A nanobody interface with a Pam3 gp18-like domain

The site on this target mixes greasy side chains, charged groups and exposed backbone, so a binder must cover nonpolar surface without leaving polar groups stranded. The target is the cyanophage baseplate Pam3 plug gp18 domain-containing protein from Sutterella, possibly a single domain of it, and the binder is a 119-residue nanobody. All structures and effects on binding are computed estimates, and none has been tested by experiment.

Target sequence: MIRIPLQTLPNQEFSIVLDGQNCVINLRQMGGFLYLTLTADEVKICDSHVCRTMSPIPVWNTPDFAGRLFFLDSGGKSASPQYDALGDRFTLNYATEEEWRALTA

Starting nanobody: QVQLVESGGGLVQAGGSLRLSCGASGTEFDIESMGWYRQASGKQRELVASIFFGNLPLYADSVKGRFTISRDNAKNTVYLQMNSLKPEDTAVYYCKASGIYEVHLRAYWGQGTQVTVSS

Structure prediction before any mutation:
């Protein structure tokens, strides 16, 4: 399980290799909500998923993505992630499916 | 090149305790998580426990309440306190360290330490 580096920006898109998959992550702030789009090896895993603390991305296990993305609130309030505290209070994290099951069981 | 050195394995009676240690050296990047996996003879390697940035622990169901993972971030060292050991805990225990380097998830493994629990 790792923390994915983020910029404190209302919009950002970047690539990262996770467990051998070439992933593209897009984050877009729209009003009071942050939206995440994930592409893994050119397969769209989710499109404009509303980000919430400890909400798995993708919601359902799929053979097209090796694990789960999820946000944590280091402030301990389980607040919805907002762009102005990305990479500090709100962290985006990657877990393998095995790690995610261990975290949430 | 990262080197992981495990220690603290051995033979113990059921109900006993062991403490595993794993130190990481030679890193070219910040280690985000460290953890323990085990492989029993004839089985696939499985997660035992892992500890993530900010000291967030996670445990396999089979070890919850018996094992405790902790980390010294200044020394890049992870510890596994194993209490109430059972014969089914017998396995080779491997240390894993992982982080991001140049937009890649990198993972490193130790050589393993044998834990044997006799009845």

Numbering runs sequentially along each chain, without an antibody scheme. In the starting model, the nanobody's CDR1 and CDR2 loops meet target Met1, Ile2 and Arg3. CDR3 pairs its backbone with target Val17, and framework Leu47 lies against target Glu98 and Glu99 on a helix. Every substitution is in the nanobody, and each mutant is built on and compared with the working design, the best one so far.

Mutant 1. With Phe53 to Asp in CDR2, the predicted interface is far worse than that of the working design. The original ring rests on target Arg3. A carboxylate might seem a natural partner for arginine, but the mutant yields no reliable bound structure, so contacts cannot explain the loss.

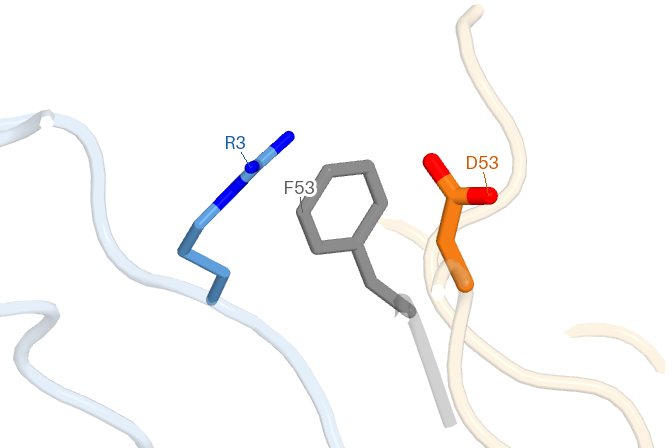
Phe53 to Asp near target Arg3, overlaid on the earlier pose, with the old side chain gray, the new one orange and target residues blue. The close-ups each come from a single predicted structure, whose polar contacts are dashed; a bond that most other predictions lack is treated as absent in the text.

Mutant 2. Val103 to Tyr in CDR3 gains predicted strength over the working design. Valine offers only a backbone hydrogen bond to target Val17. Tyrosine keeps it and also lies against target Phe14 and Ile16, probably covering nonpolar strand surface that the shorter side chain cannot reach. Tyr103 is carried forward.

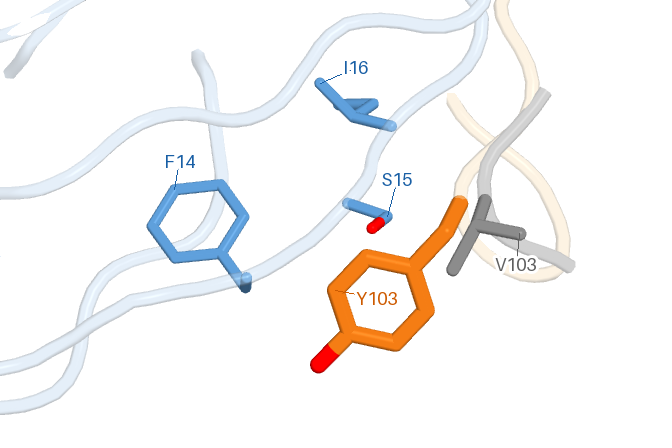
Val103 to Tyr with target Phe14, Ser15 and Ile16.

Mutant 3. The predicted effect of Ser98 to His in CDR3 is much weaker binding. Serine only grazes target Met1 and Ile2, whereas histidine hydrogen-bonds to the Met1 backbone and presses against Ile2. These added contacts do not account for the result, though the ring may be too bulky for the space.

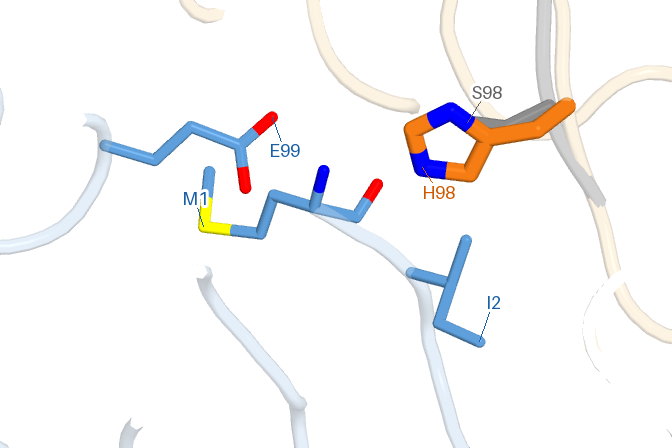
Ser98 to His with target Met1, Ile2 and Glu99.

Mutant 4. Combining Ser50 to Ile, Phe52 to Ile and Phe53 to Leu in CDR2 gives a far worse predicted interface. Ile50 reaches target Met1, but position 52 loses target Ile2 and Asn93, and Leu53 scarcely meets target Arg3. Nanobody Leu47 gives up its backbone hydrogen bond to target Glu98, while nanobody Tyr37 gains a bond to target Glu99. Aliphatic side chains may replace the flat rings poorly, but no single cause is isolated.

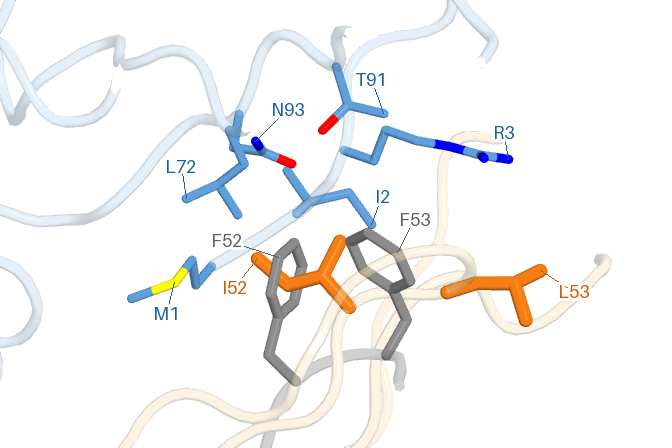
Phe52 to Ile and Phe53 to Leu with target Met1, Ile2, Arg3 and Asn93.

Mutant 5. The variant with Phe52 to Trp and Leu58 to Tyr in CDR2, plus Leu105 to Ile in CDR3, loses much of its predicted strength. Trp52 keeps target Met1 but trades Ile2, Arg3 and Asn93 for Glu99 and Leu103, suggesting that the larger ring settles differently. Tyr58 moves from target Met1 and Leu103 to Ala102, and Ile105 loses target Asp19. Any of the three could contribute.

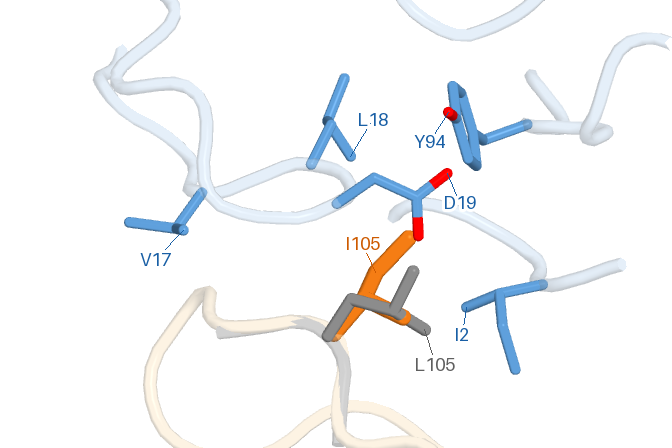
Leu105 to Ile with target Ile2, Val17, Leu18, Asp19 and Tyr94.

Mutant 6. Phe52 to Leu, Leu58 to Lys and Tyr59 to Lys, all in CDR2, are together expected to weaken binding greatly. The original residues at 52 and 58 both cover target Met1, while Tyr59 is marginal to the interface. No dependable complex emerges, so any penalty from losing a ring or placing charges near nonpolar surface remains conjecture.

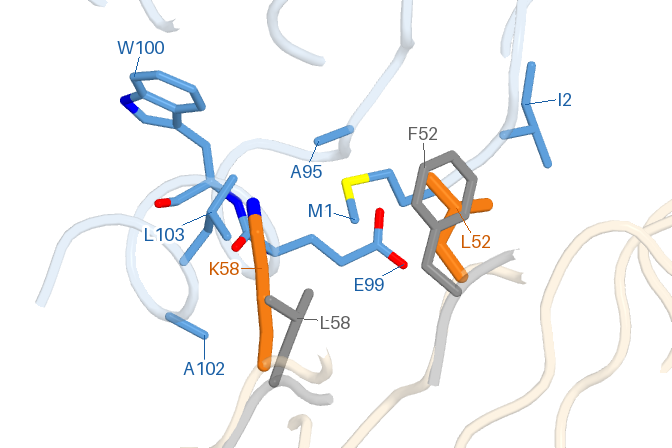
Phe52 to Leu and Leu58 to Lys, overlaid on the earlier pose, with target Met1, Ile2, Glu99 and Leu103.

Mutant 7. With Phe52 to Leu alone, the modelled interface is worse than that of the working design. Phenylalanine spans target Met1, Ile2, Arg3 and Asn93, while leucine retains only Met1. Both are hydrophobic, so the ring's reach and flat shape appear to matter.

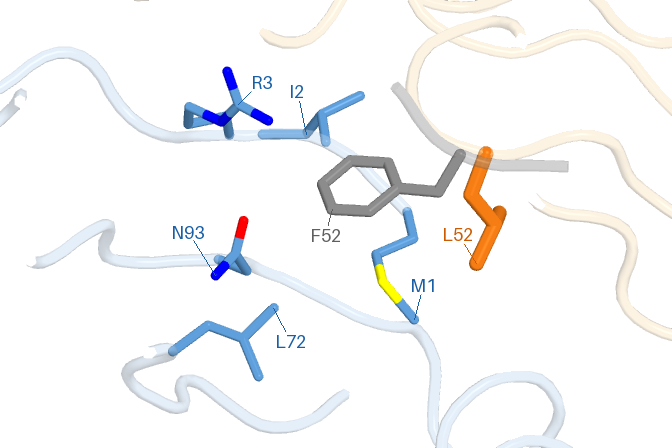
Phe52 to Leu with target Met1, Ile2, Arg3 and Asn93.

Mutant 8. Leu58 to Ala roughly keeps the predicted strength of the working design. Alanine loses target Met1 but still touches target Leu103 and adds Ala102, and nanobody Leu56 now meets that leucine too. A large side chain seems unnecessary here. With no gain, Leu58 stays.

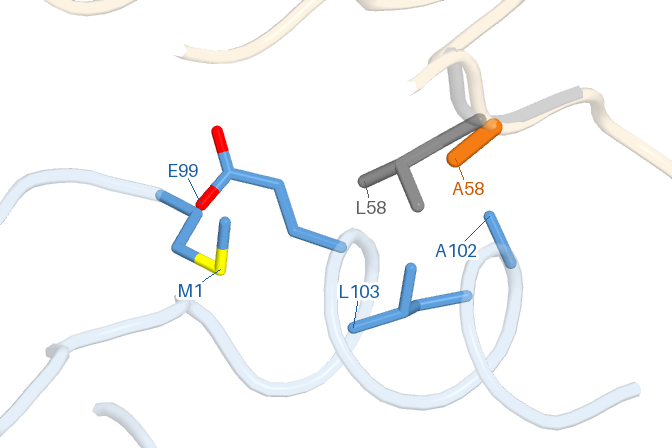
Leu58 to Ala with target Met1, Ala102 and Leu103.

Mutant 9. The expected effect of Leu105 to Met is stronger binding. Both residues contact target Ile2, Leu18, Asp19 and Tyr94 and share a backbone hydrogen bond with target Val17. Elsewhere, nanobody Ser33 and Leu56 gain packing against target Met1 and Leu103, respectively. The unchanged partners at position 105 do not explain the gain, although flexible, unbranched methionine may fit among them more easily. Met105 joins the working design.

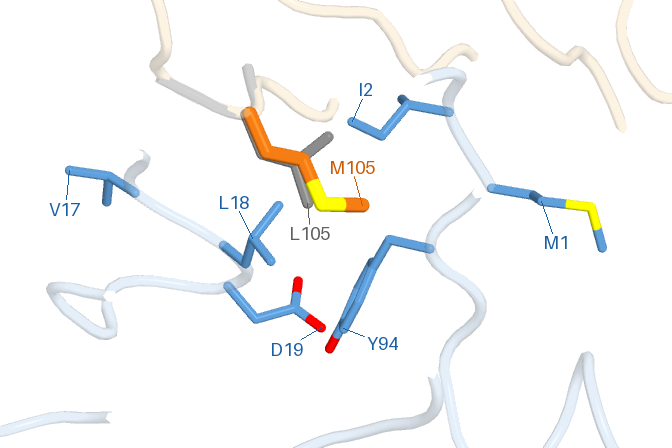
Leu105 to Met with target Ile2, Val17, Leu18, Asp19 and Tyr94.

Mutant 10. Phe53 to Tyr, Leu56 to Thr and Tyr59 to Trp in CDR2 produce a far worse predicted interface. Tyr53 only brushes target Arg3, Thr56 leaves target Leu103, and Trp59 adds little. Nanobody Glu32 and Leu47 lose their hydrogen bonds to target Arg3 and Glu98, and Tyr37 again bonds to target Glu99. The spread of changes suggests that the whole nanobody shifts.

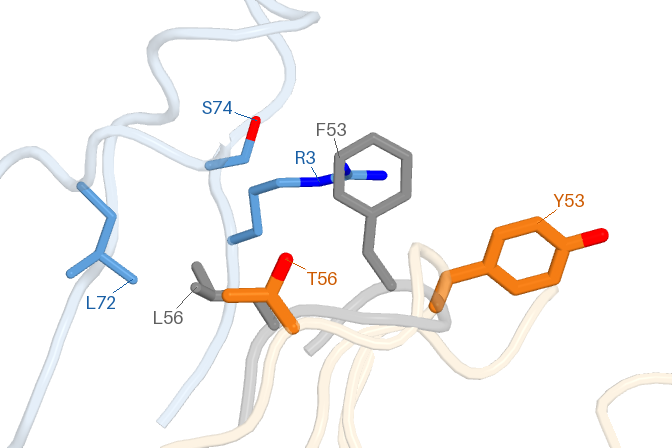
Leu56 to Thr and Phe53 to Tyr with target Arg3, Leu72 and Ser74, the old binder overlaid on the new pose.

Mutant 11. The variant with Ser33 to Gly in CDR1, plus Gly99 to Met and Met105 to His in CDR3, falls far below the working design in predicted strength. Glycine lacks the hydroxyl that bonds to the backbone of target Met1, and Met99 makes hardly any contact. His105 hydrogen-bonds to target Asp19 but loses target Tyr94. The new bond apparently cannot offset the combined cost.

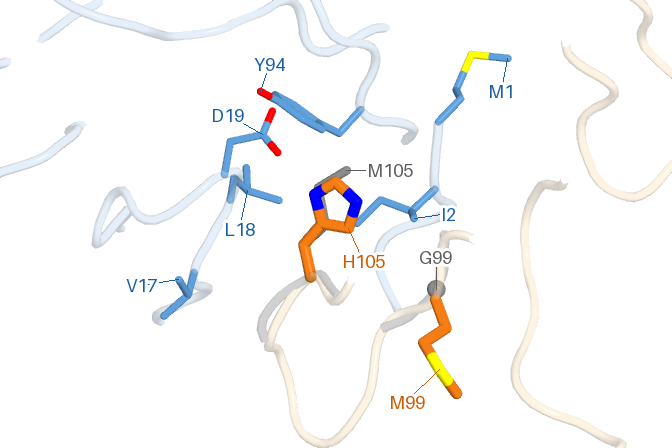
Met105 to His and Gly99 to Met with target Ile2, Leu18, Asp19 and Tyr94.

Mutant 12. Glu32 to Asp in CDR1, Leu58 to Ile and Met105 to Gln are together expected to leave binding about unchanged. Asp32 keeps the hydrogen bond to the backbone of target Arg3 but lacks the salt bridge. Gln105 exchanges packing on target Leu18 and Tyr94 for a bond to the Asp19 backbone. Ile58 extends from target Ala102 to Met1, Glu99 and Leu103. Gains and losses may cancel, and none of the three is retained.

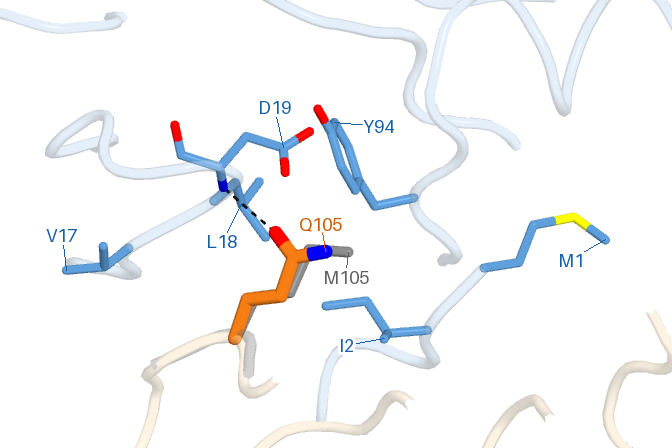
Met105 to Gln with target Ile2, Leu18, Asp19 and Tyr94.

Mutant 13. With Phe52 to Met, the computed interface is worse than that of the working design. Like leucine, methionine holds only target Met1 and gives up Ile2, Arg3 and Asn93. Nanobody Glu32 also stops packing against that arginine. A flexible chain seems unable to stand in for the ring.

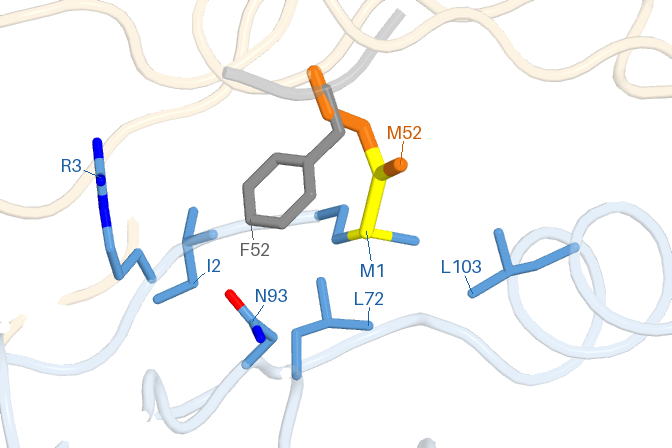
Phe52 to Met with target Met1, Ile2, Arg3 and Asn93.

Mutant 14. Phe53 to Ser holds about the same predicted strength as the working design. The contact with target Arg3 disappears, and serine finds no lasting partner. This ring therefore looks dispensable, and the result with aspartate probably reflects something about that acidic side chain beyond the loss of packing. Phe53 remains.

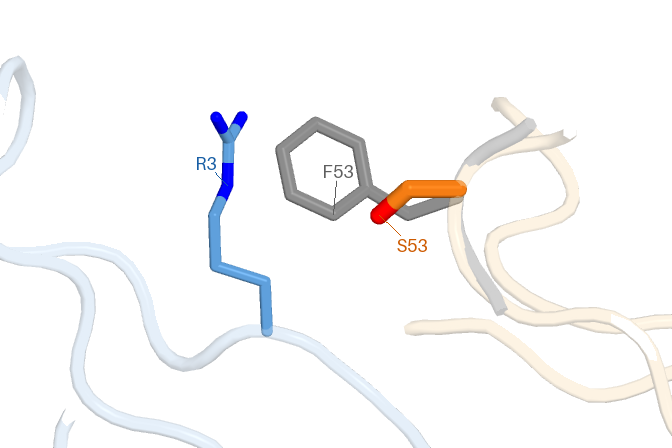
Phe53 to Ser beside target Arg3.

Mutant 15. The predicted effect of Phe52 to Leu, now in the presence of Met105, is again weaker binding. Contact shrinks to target Met1, and nanobody Glu32 and Ser33 lose packing against target Arg3 and Met1, respectively. The ring may help seat CDR1 as well as make its own contacts.

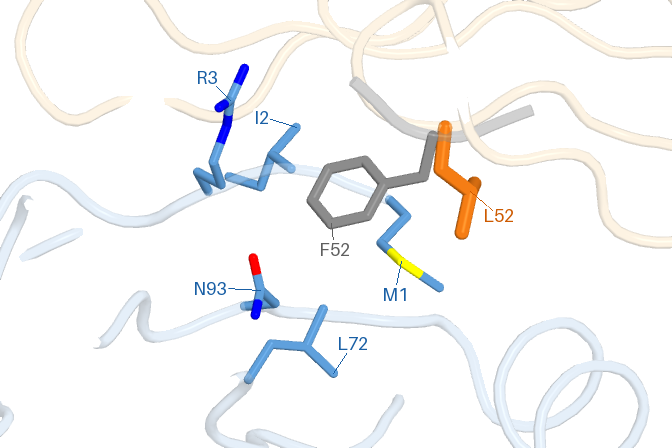
Phe52 to Leu with target Met1, Ile2, Arg3, Leu72 and Asn93.

Mutant 16. Glu32 to Asp in CDR1, with Gly99 to Ala and Ile100 to Val in CDR3, gives a better predicted interface. This time Asp32 keeps both the salt bridge and the backbone hydrogen bond with target Arg3, and nanobody Asp30 adds another salt bridge to it. Ala99 stays peripheral, Val100 keeps target Ile2 and Pro5 but loses Ile16, and nanobody Phe52 reaches target Leu72. Better charge pairing is a plausible cause, though no one substitution can be credited. All three enter the working design.

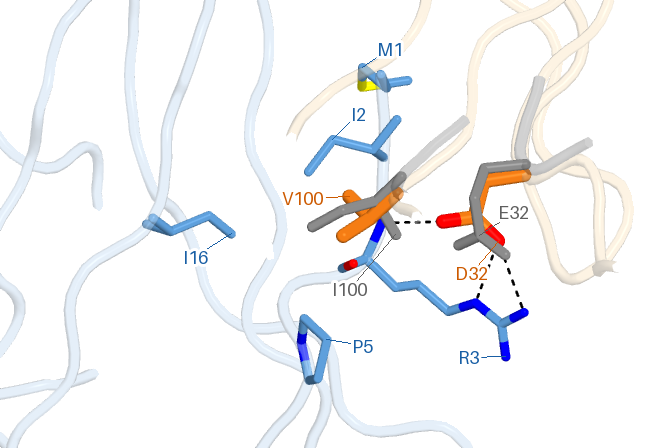
Glu32 to Asp and Ile100 to Val with target Ile2, Arg3, Pro5 and Ile16.

Mutant 17. Leu58 to Ile approximately matches the working design in predicted strength. Both isomers touch target Met1, Glu99 and Leu103, and isoleucine adds Ala102. As with alanine, the exact nonpolar shape seems to matter little, and Leu58 is kept.

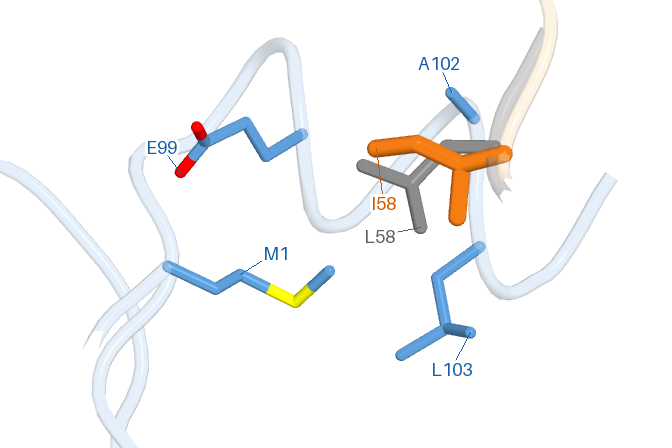
Leu58 to Ile with target Met1, Glu99, Ala102 and Leu103.

Mutant 18. Phe52 to Leu, Leu56 to Val and Leu58 to Lys are together expected to make binding much weaker. Leu52 again retains only target Met1, Val56 loses target Leu103, and Lys58 leaves target Met1 and Glu99. The Asp30 salt bridge and Asp32 hydrogen bond from the nanobody to target Arg3 also vanish. The drop exceeds that for Leu52 alone in earlier designs, so the other substitutions probably add to it.

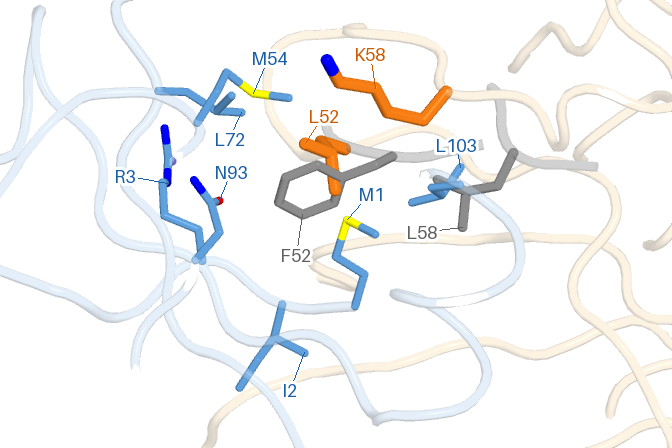
Phe52 to Leu and Leu58 to Lys with target Met1, Arg3, Leu72, Asn93 and Leu103.

Mutant 19. With Asp32 to Asn and Ser33 to Pro in CDR1, plus Phe53 to Trp, the predicted interface is far worse. Neutral Asn32 still bonds to the backbone of target Arg3 but cannot form a salt bridge. Pro33 replaces the hydrogen bond to target Met1 with packing, and Trp53 makes no persistent contact. Nanobody Leu47 again leaves target Glu98 as Tyr37 engages target Glu99, suggesting a shifted pose whose cause is not isolated.

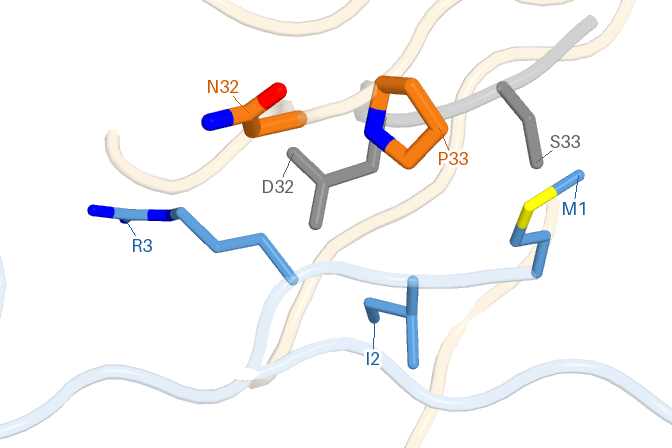
Asp32 to Asn and Ser33 to Pro with target Met1, Ile2 and Arg3.

The best design overall is mutant 16, which carries Glu32 to Asp, Gly99 to Ala, Ile100 to Val, Val103 to Tyr and Leu105 to Met. Its interface is modelled with confidence and is predicted to be far better than the starting one.

Final nanobody: QVQLVESGGGLVQAGGSLRLSCGASGTEFDIDSMGWYRQASGKQRELVASIFFGNLPLYADSVKGRFTISRDNAKNTVYLQMNSLKPEDTAVYYCKASAVYEYHMRAYWGQGTQVTVSS

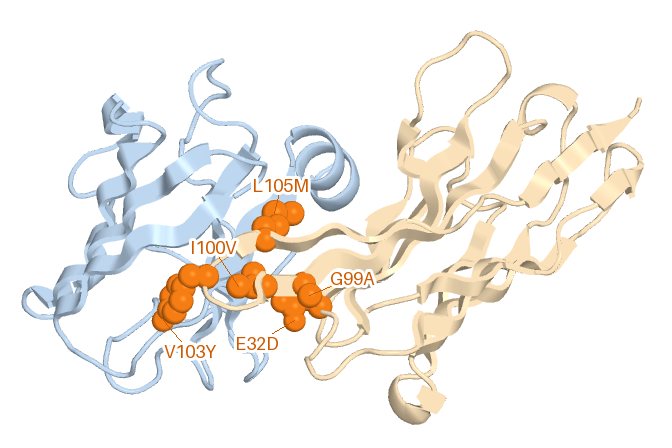
The final complex, with the target pale blue, the binder pale orange and side chains that differ from the start shown as orange spheres.

The predictions favor a binder that surrounds the target's N-terminus and pairs with its strand at Val17. At the N-terminus, they favor phenylalanine at nanobody position 52, spanning target Met1 to Arg3, Leu72 and Asn93. The best model also has acidic residues at 30 and 32 facing target Arg3 and a serine at 33 bonded to the target Met1 backbone, although these are not tested singly. Along the strand, the predictions favor tyrosine at 103 over target Phe14 and Ile16, and methionine at 105 among target Ile2, Leu18 and Tyr94, both keeping their backbone bonds to Val17. Position 58 tolerates alanine or isoleucine, and position 53 tolerates serine.

The predictions argue against leucine or methionine at 52, aspartate at 53 and histidine at 98. Lysine at 58 and loss of the bond from nanobody Leu47 to target Glu98 appear only in poorly performing combinations, so they warrant caution. Added contacts alone are an unreliable guide, and the favored changes are those that preserve both the N-terminal grip and the strand pairing.